The target was an EthD domain-containing protein from Chloroflexota, and the sequence used may represent a single domain of it. The binding site comprised a helical stretch, neighbouring strands and a loop, and offered both hydrophobic and charged side chains.

Target sequence: MQKLVFVLQLRDDMGREEALRYWREAHGPIACKLPGLKKYVQDHATAALEGDLQFGGVAELWFDSREALESALASPEWRATLADVPNFAVLERSWGALVDEVAVV

The binder was a nanobody (VHH) of 118 residues, with the starting sequence: QVQLQESGGGLVQAGGSLRLSCAASGSTSSIIERGWYRQAPGKEREFVAAILPFNLTNYADSVKGRFTISRDNAKNTVYLQMNSLKPEDTAVYYCAVYTTPNTGEPYWGQGTQVTVSS

All structures and outcomes described here were computed predictions, and none was tested experimentally. Residues were numbered sequentially along each chain, not by an antibody scheme.

In the starting model, the binder's CDR2 placed L52 against target L73 and W78, P53 against target L82, and F54 among target F6, L91, S94 and W95. Binder I32 and E33 in CDR1 and Y98 and T103 in CDR3 gathered around target R79. In the framework, K64 formed a salt bridge with target E70, which also lay near the like-charged binder D61. Each mutant was made from the working design, the best one up to that point, and compared with it.

The change of L to Q at position 52 in CDR2 was predicted to boost binding. Leucine had rested against target L73 and W78, whereas glutamine formed hydrogen bonds to the L73 backbone and to W78 while lying against L82. The amide probably satisfied polar groups within this otherwise hydrophobic patch, which leucine could not do. This mutant became the working design.

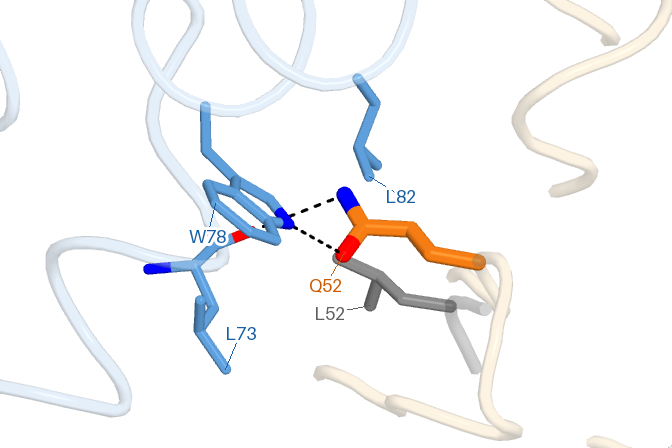
L to Q at position 52 beside target L73, W78 and L82, with the old side chain in gray, the new one in orange and target residues in blue. Only one of the repeated predictions is pictured each time, with dashes for its possible hydrogen bonds; the description keeps to bonds found in a majority of the models.

With F to Y at position 54, predicted binding was weaker. Tyrosine kept the contacts with target F6, L91, S94 and W95 and added a hydrogen bond to the L91 backbone, but no longer reached G96. Accommodating the hydroxyl may have shifted the ring at a cost that the new bond did not repay, and F54 was retained.

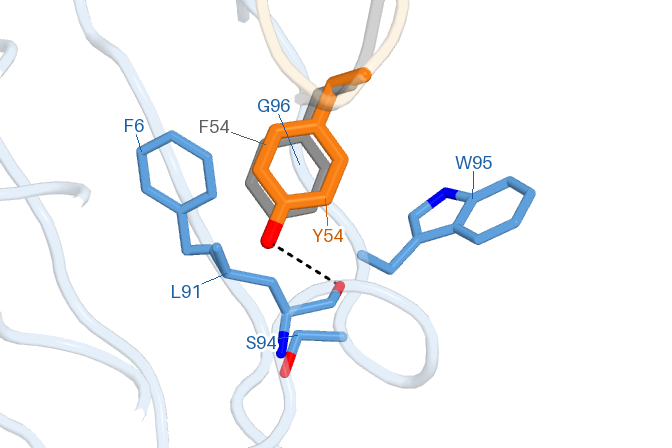
F to Y at position 54, with target F6, L91, S94, W95 and G96.

A mutant combining Q to I at position 52 with Y to I at position 98 ranked far lower. It could not be placed reliably on the target, so its contacts were unknown. Isoleucine could supply neither the hydrogen bonds from Q52 to target L73 and W78 nor the ring that Y98 had laid against target R79, but the two effects were not separated.

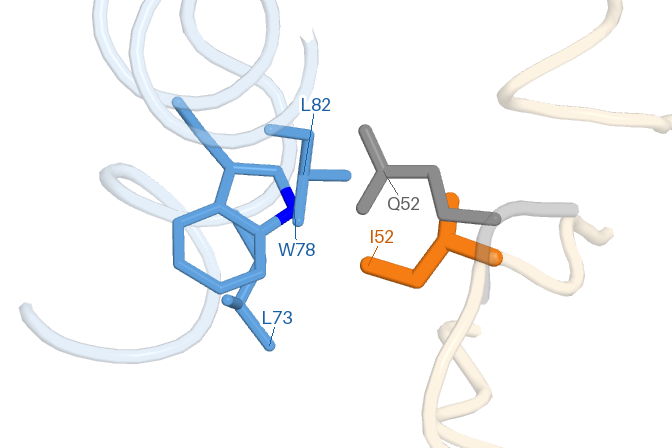
Q to I at position 52, with target L73, W78 and L82.

Together, E to S at position 33 and F to L at position 54 were predicted to be severely damaging. No dependable binding geometry emerged. Serine lacked the charge behind the salt bridge to target R79, and leucine offered less surface to the patch around target F6 and W95, so either change could have been responsible.

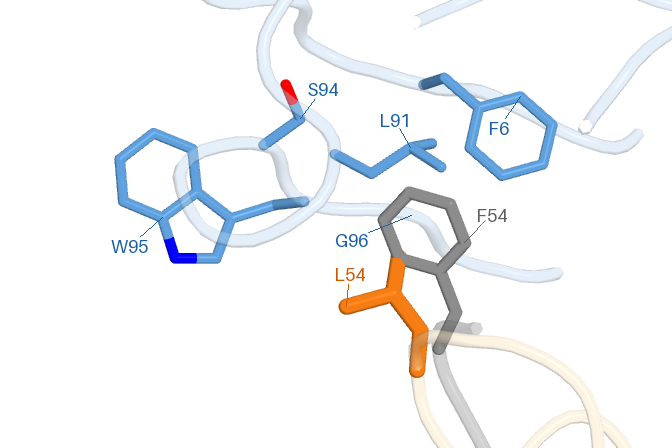
F to L at position 54, laid onto the earlier design's pose, with target F6, L91, S94, W95 and G96.

The pairing of N to G at position 58 and Y to V at position 98 underperformed in silico. Glycine gave up the contact that asparagine had made with target A74, and valine only grazed target R79, against which tyrosine had rested. The smaller side chains probably left both parts of the site less well covered.

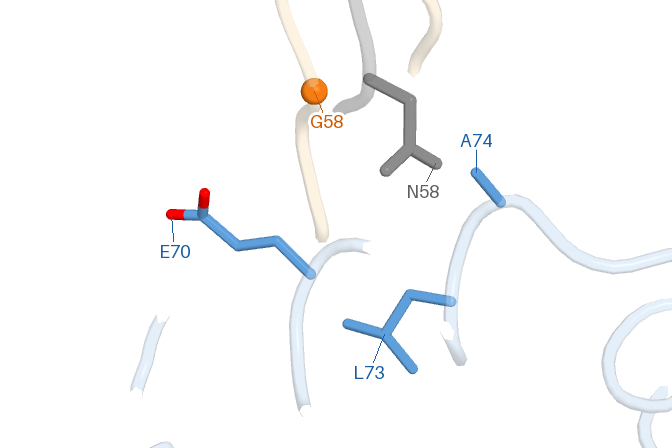
N to G at position 58, with target E70, L73 and A74.

On its own, Q to P at position 52 was predicted to diminish binding greatly, and the binder's placement became uncertain. Proline had no side-chain amide for the hydrogen bonds to target L73 and W78. Leucine had also lacked one yet had given a defined complex, which suggested that proline additionally distorted the CDR2 backbone.

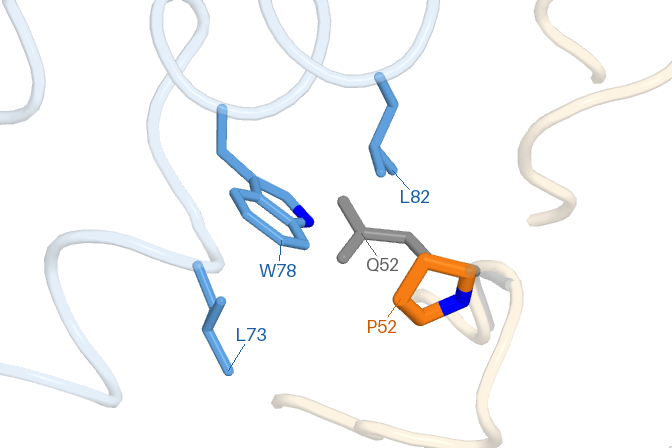
Q to P at position 52, with target L73, W78 and L82.

After I to V at position 32 and F to N at position 54, predicted binding was much weaker. The model gave no trustworthy arrangement of the two chains. Valine shortened a side chain that had touched target R79 and A83, while asparagine replaced a ring in largely hydrophobic surroundings with a small polar group. The latter was the more drastic change chemically, although it was not tested alone.

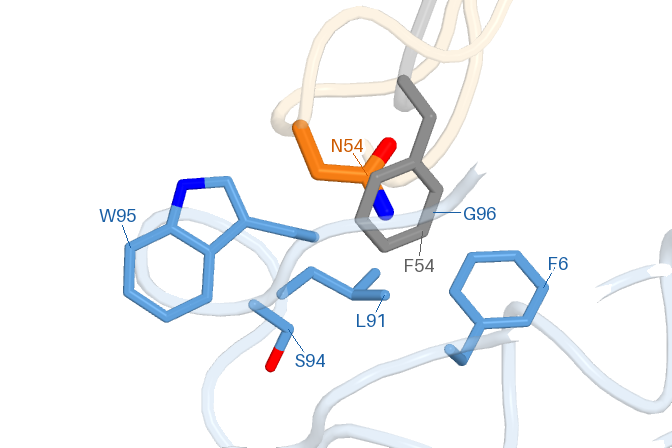
F to N at position 54, with target F6, L91, S94, W95 and G96.

The single change of E to P at position 33 ranked far lower and left the complex without a reliable orientation. It removed the carboxylate that had paired with target R79. Proline also restricts the backbone and lacks an amide hydrogen, so a disturbed CDR1 may have compounded the loss of charge.

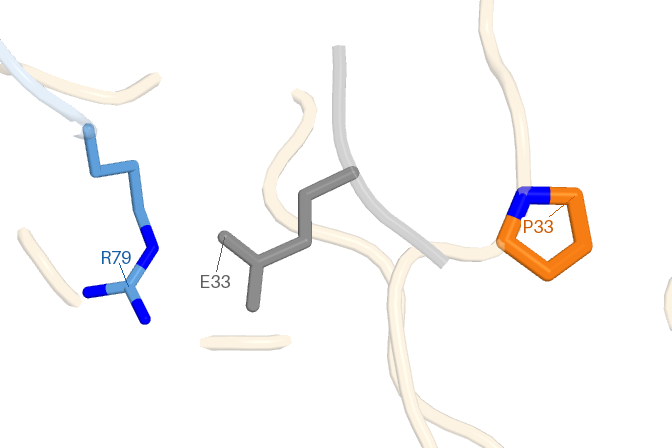
E to P at position 33, laid onto the earlier design's pose, with target R79.

A mutant carrying E to D at position 33 and Y to F at position 98 underperformed in silico. Aspartate still formed a salt bridge with target R79, and phenylalanine still lay against that residue, so the contacts did not explain the decline. The working design continued to differ from the start only by Q52.

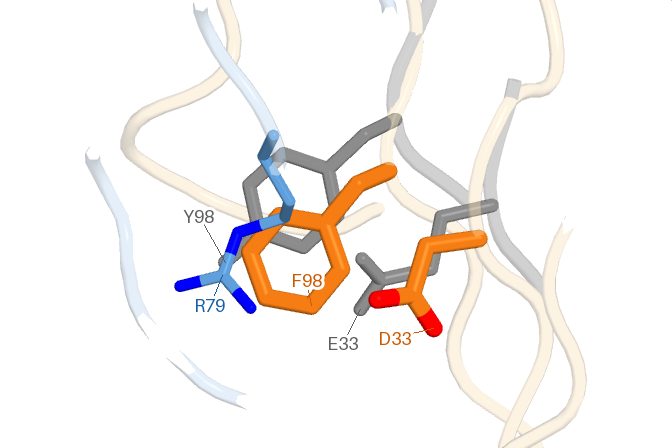
E to D at position 33 and Y to F at position 98, with target R79.

Changing I to S at position 32 and F to H at position 54 was predicted to diminish binding sharply, and no credible complex was obtained. Serine had little nonpolar surface to offer target R79 and A83, and histidine brought a smaller, more polar ring to the position facing target F6 and W95. Reduced hydrophobic contact at either place was a plausible cause.

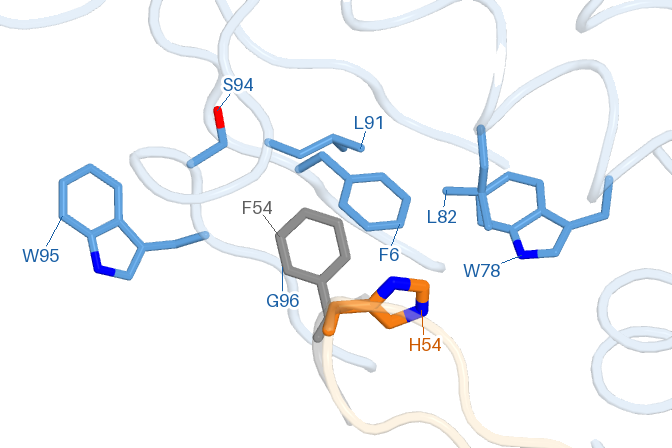
F to H at position 54, laid onto the earlier design's pose, with target F6, W78, L82, L91, S94, W95 and G96.

The combination of R to T at position 34 and N to L at position 58 outperformed the working design in silico. Neither residue at position 34 engaged the target consistently. Leucine at position 58 kept the contact with target A74 and also reached L73, plausibly extending the hydrophobic cover of the helix. An indirect contribution from T34 could not be excluded, and both changes were carried forward.

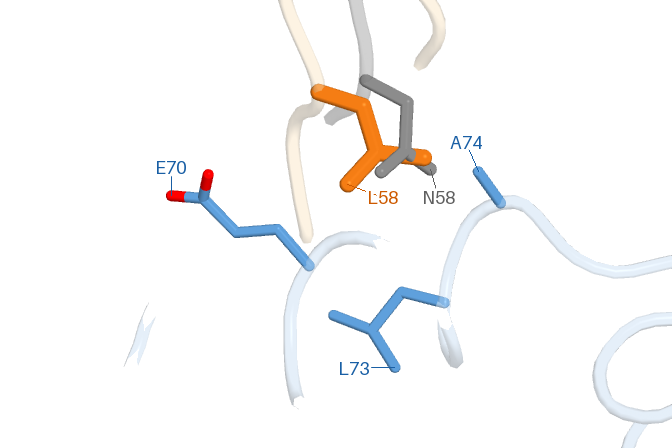
N to L at position 58, with target E70, L73 and A74.

With F to I at position 54 and T to V at position 100, predicted binding was much weaker. Isoleucine touched only target F6, losing L91, S94, W95 and G96, whereas valine in CDR3 met target A83 as threonine had. The contacts therefore pointed to position 54, where a short branched side chain apparently could not span the surface covered by the ring.

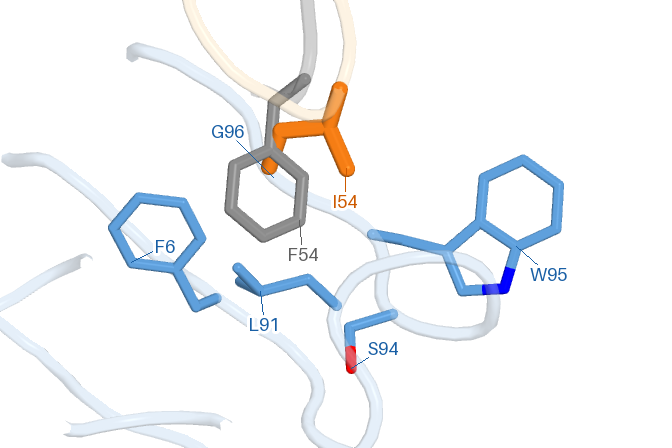
F to I at position 54, with target F6, L91, S94, W95 and G96.

The changes Y to I at position 98 and P to G at position 101 were predicted to be tolerated, leaving the rank about the same. Isoleucine still lay against target R79, glycine lost only a marginal contact with target A83, and binder I32 gained one with target L82. A ring thus seemed dispensable at position 98, which cast suspicion on I52 in the earlier double isoleucine mutant. Neither change was adopted.

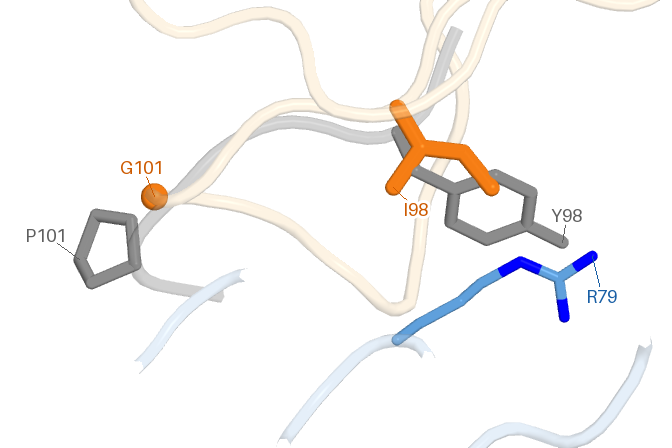
Y to I at position 98 and P to G at position 101, with target R79.

A mutant with P to K at position 53 and Y to R at position 98 ranked lower. Lysine exchanged the contact with target L82 for one with L91 and a salt bridge to E92, while arginine placed a positive charge beside target R79. Nearby, binder F54 gained target L82 and binder L56 gained target W78, but Q52 lost its contact with L82. Repulsion between the arginines may have outweighed the gains, although the two changes were not examined separately.

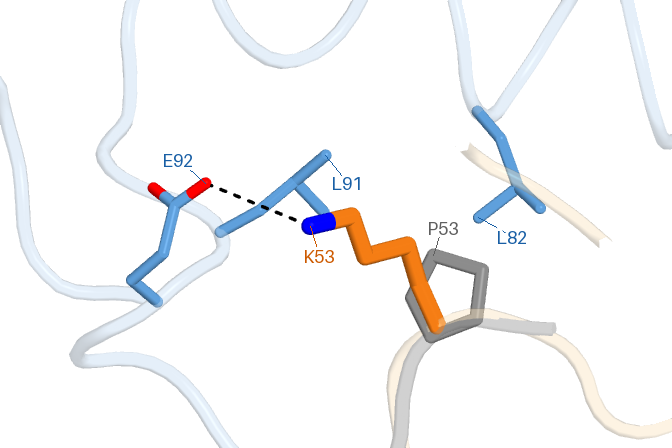
P to K at position 53, with target L82, L91 and E92.

Introducing P to S at position 53 and P to S at position 101 was predicted to be advantageous. S53 retained target L82 and added L91, while S101 made no persistent contact. Binder I32 and F54 both gained target L82 and binder L56 gained target W78, although F54 no longer reached G96. Removing one or both prolines may have let the loops settle more closely around the hydrophobic patch. Both serines entered the working design.

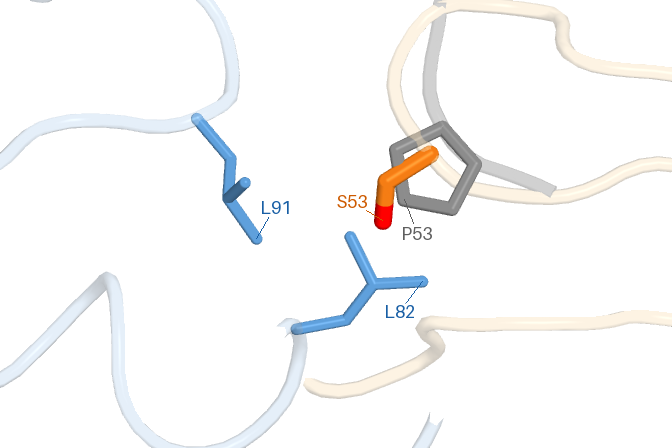
P to S at position 53, with target L82 and L91.

The pair I to T at position 32 and L to Q at position 56 underperformed severely in silico. Threonine kept target L82 but lost R79 and A83, and glutamine in CDR2 kept target L73 but lost F6 and W78. Unlike Q52, this glutamine formed no hydrogen bonds to the target in return. The shrunken nonpolar contact at one or both positions probably accounted for the decline.

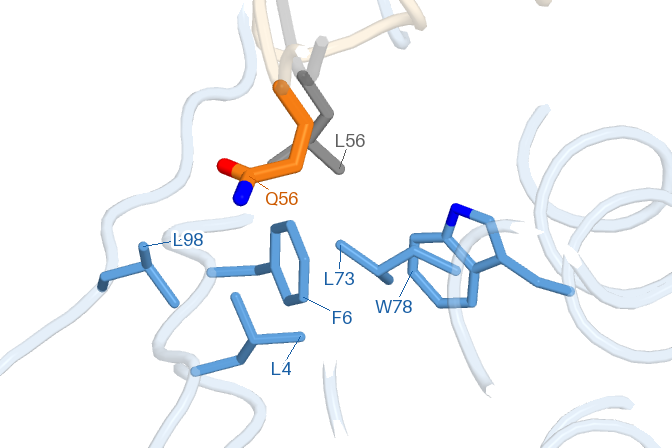
L to Q at position 56, with target L4, F6, L73, W78 and L98.

Made alone, I to D at position 32 was predicted to diminish binding. Aspartate touched only target L82, giving up R79 and A83, and formed no salt bridge with the arginine. This position appeared better suited to a bulky nonpolar side chain than to a second acidic partner for R79, and I32 was retained.

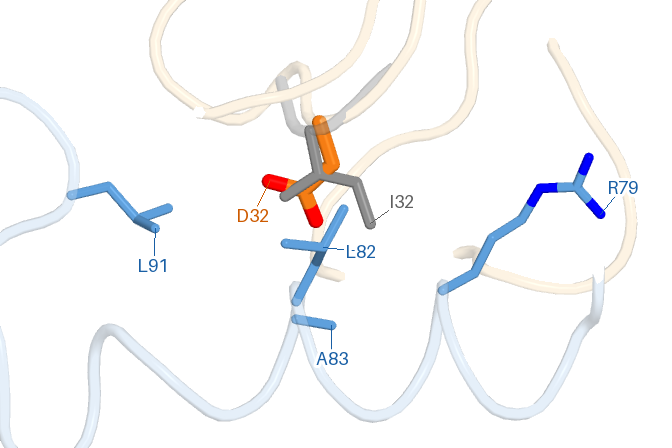
I to D at position 32, with target R79, L82, A83 and L91.

With Y to F at position 98, predicted binding was essentially unchanged. Both rings rested against target R79, so the hydroxyl appeared to contribute little. This suggested that the shorter D33 had been the liability when paired with F98 earlier, although the working design had changed in between. Y98 was kept.

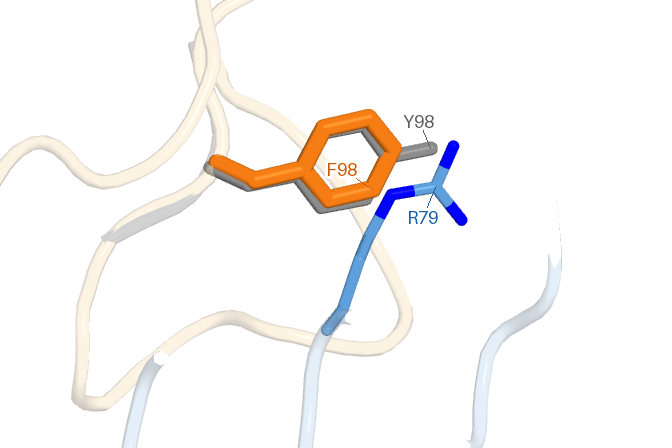
Y to F at position 98, with target R79.

The mutant bearing S to Y at position 29 and L to P at position 58 ranked far lower. Position 29 in CDR1 had no lasting contact with the target before or after. Proline kept target L73 but lost A74, while binder E33 made additional contact with target R79. These small shifts did not readily explain so large a decline, and backbone strain from proline or an indirect effect of tyrosine remained possible.

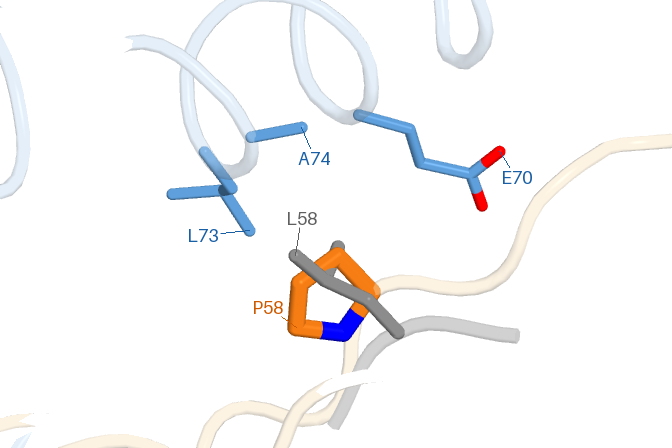
L to P at position 58, with target E70, L73 and A74.

The best design overall carried R to T at position 34, L to Q at position 52, P to S at position 53, N to L at position 58 and P to S at position 101. It ranked far higher than the start, and its interface was predicted with confidence.

Final sequence: QVQLQESGGGLVQAGGSLRLSCAASGSTSSIIETGWYRQAPGKEREFVAAIQSFNLTLYADSVKGRFTISRDNAKNTVYLQMNSLKPEDTAVYYCAVYTTSNTGEPYWGQGTQVTVSS

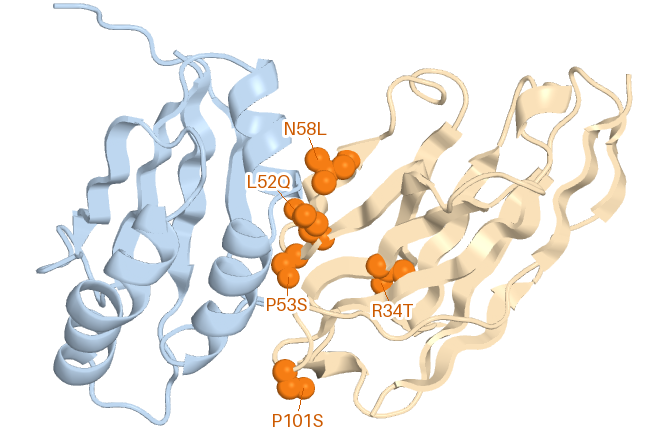
The whole final complex, with the target in pale blue, the binder in pale orange and the side chains that differ from the start as orange spheres.

Taken together, the predictions favored a binder whose CDR2 covered the target's hydrophobic surface while satisfying the polar groups within it. Phenylalanine at position 54 lay among target F6, L82, L91, S94 and W95, and every mutant that replaced it ranked lower. Glutamine suited position 52, with hydrogen bonds to the target L73 backbone and W78. Leucines at positions 56 and 58 and serine at position 53 completed this face, although their support came only from paired changes.

Around target R79, the predictions favored a nonpolar isoleucine at position 32 and glutamate at position 33 for the salt bridge, while position 98 accepted tyrosine, phenylalanine or isoleucine. They argued against proline at positions 33 and 52, aspartate at position 32 and an added hydroxyl at position 54. On the less direct evidence of double mutants, they also argued against smaller or polar residues at position 54, glutamine at position 56, glycine or proline at position 58, and a positive charge beside target R79.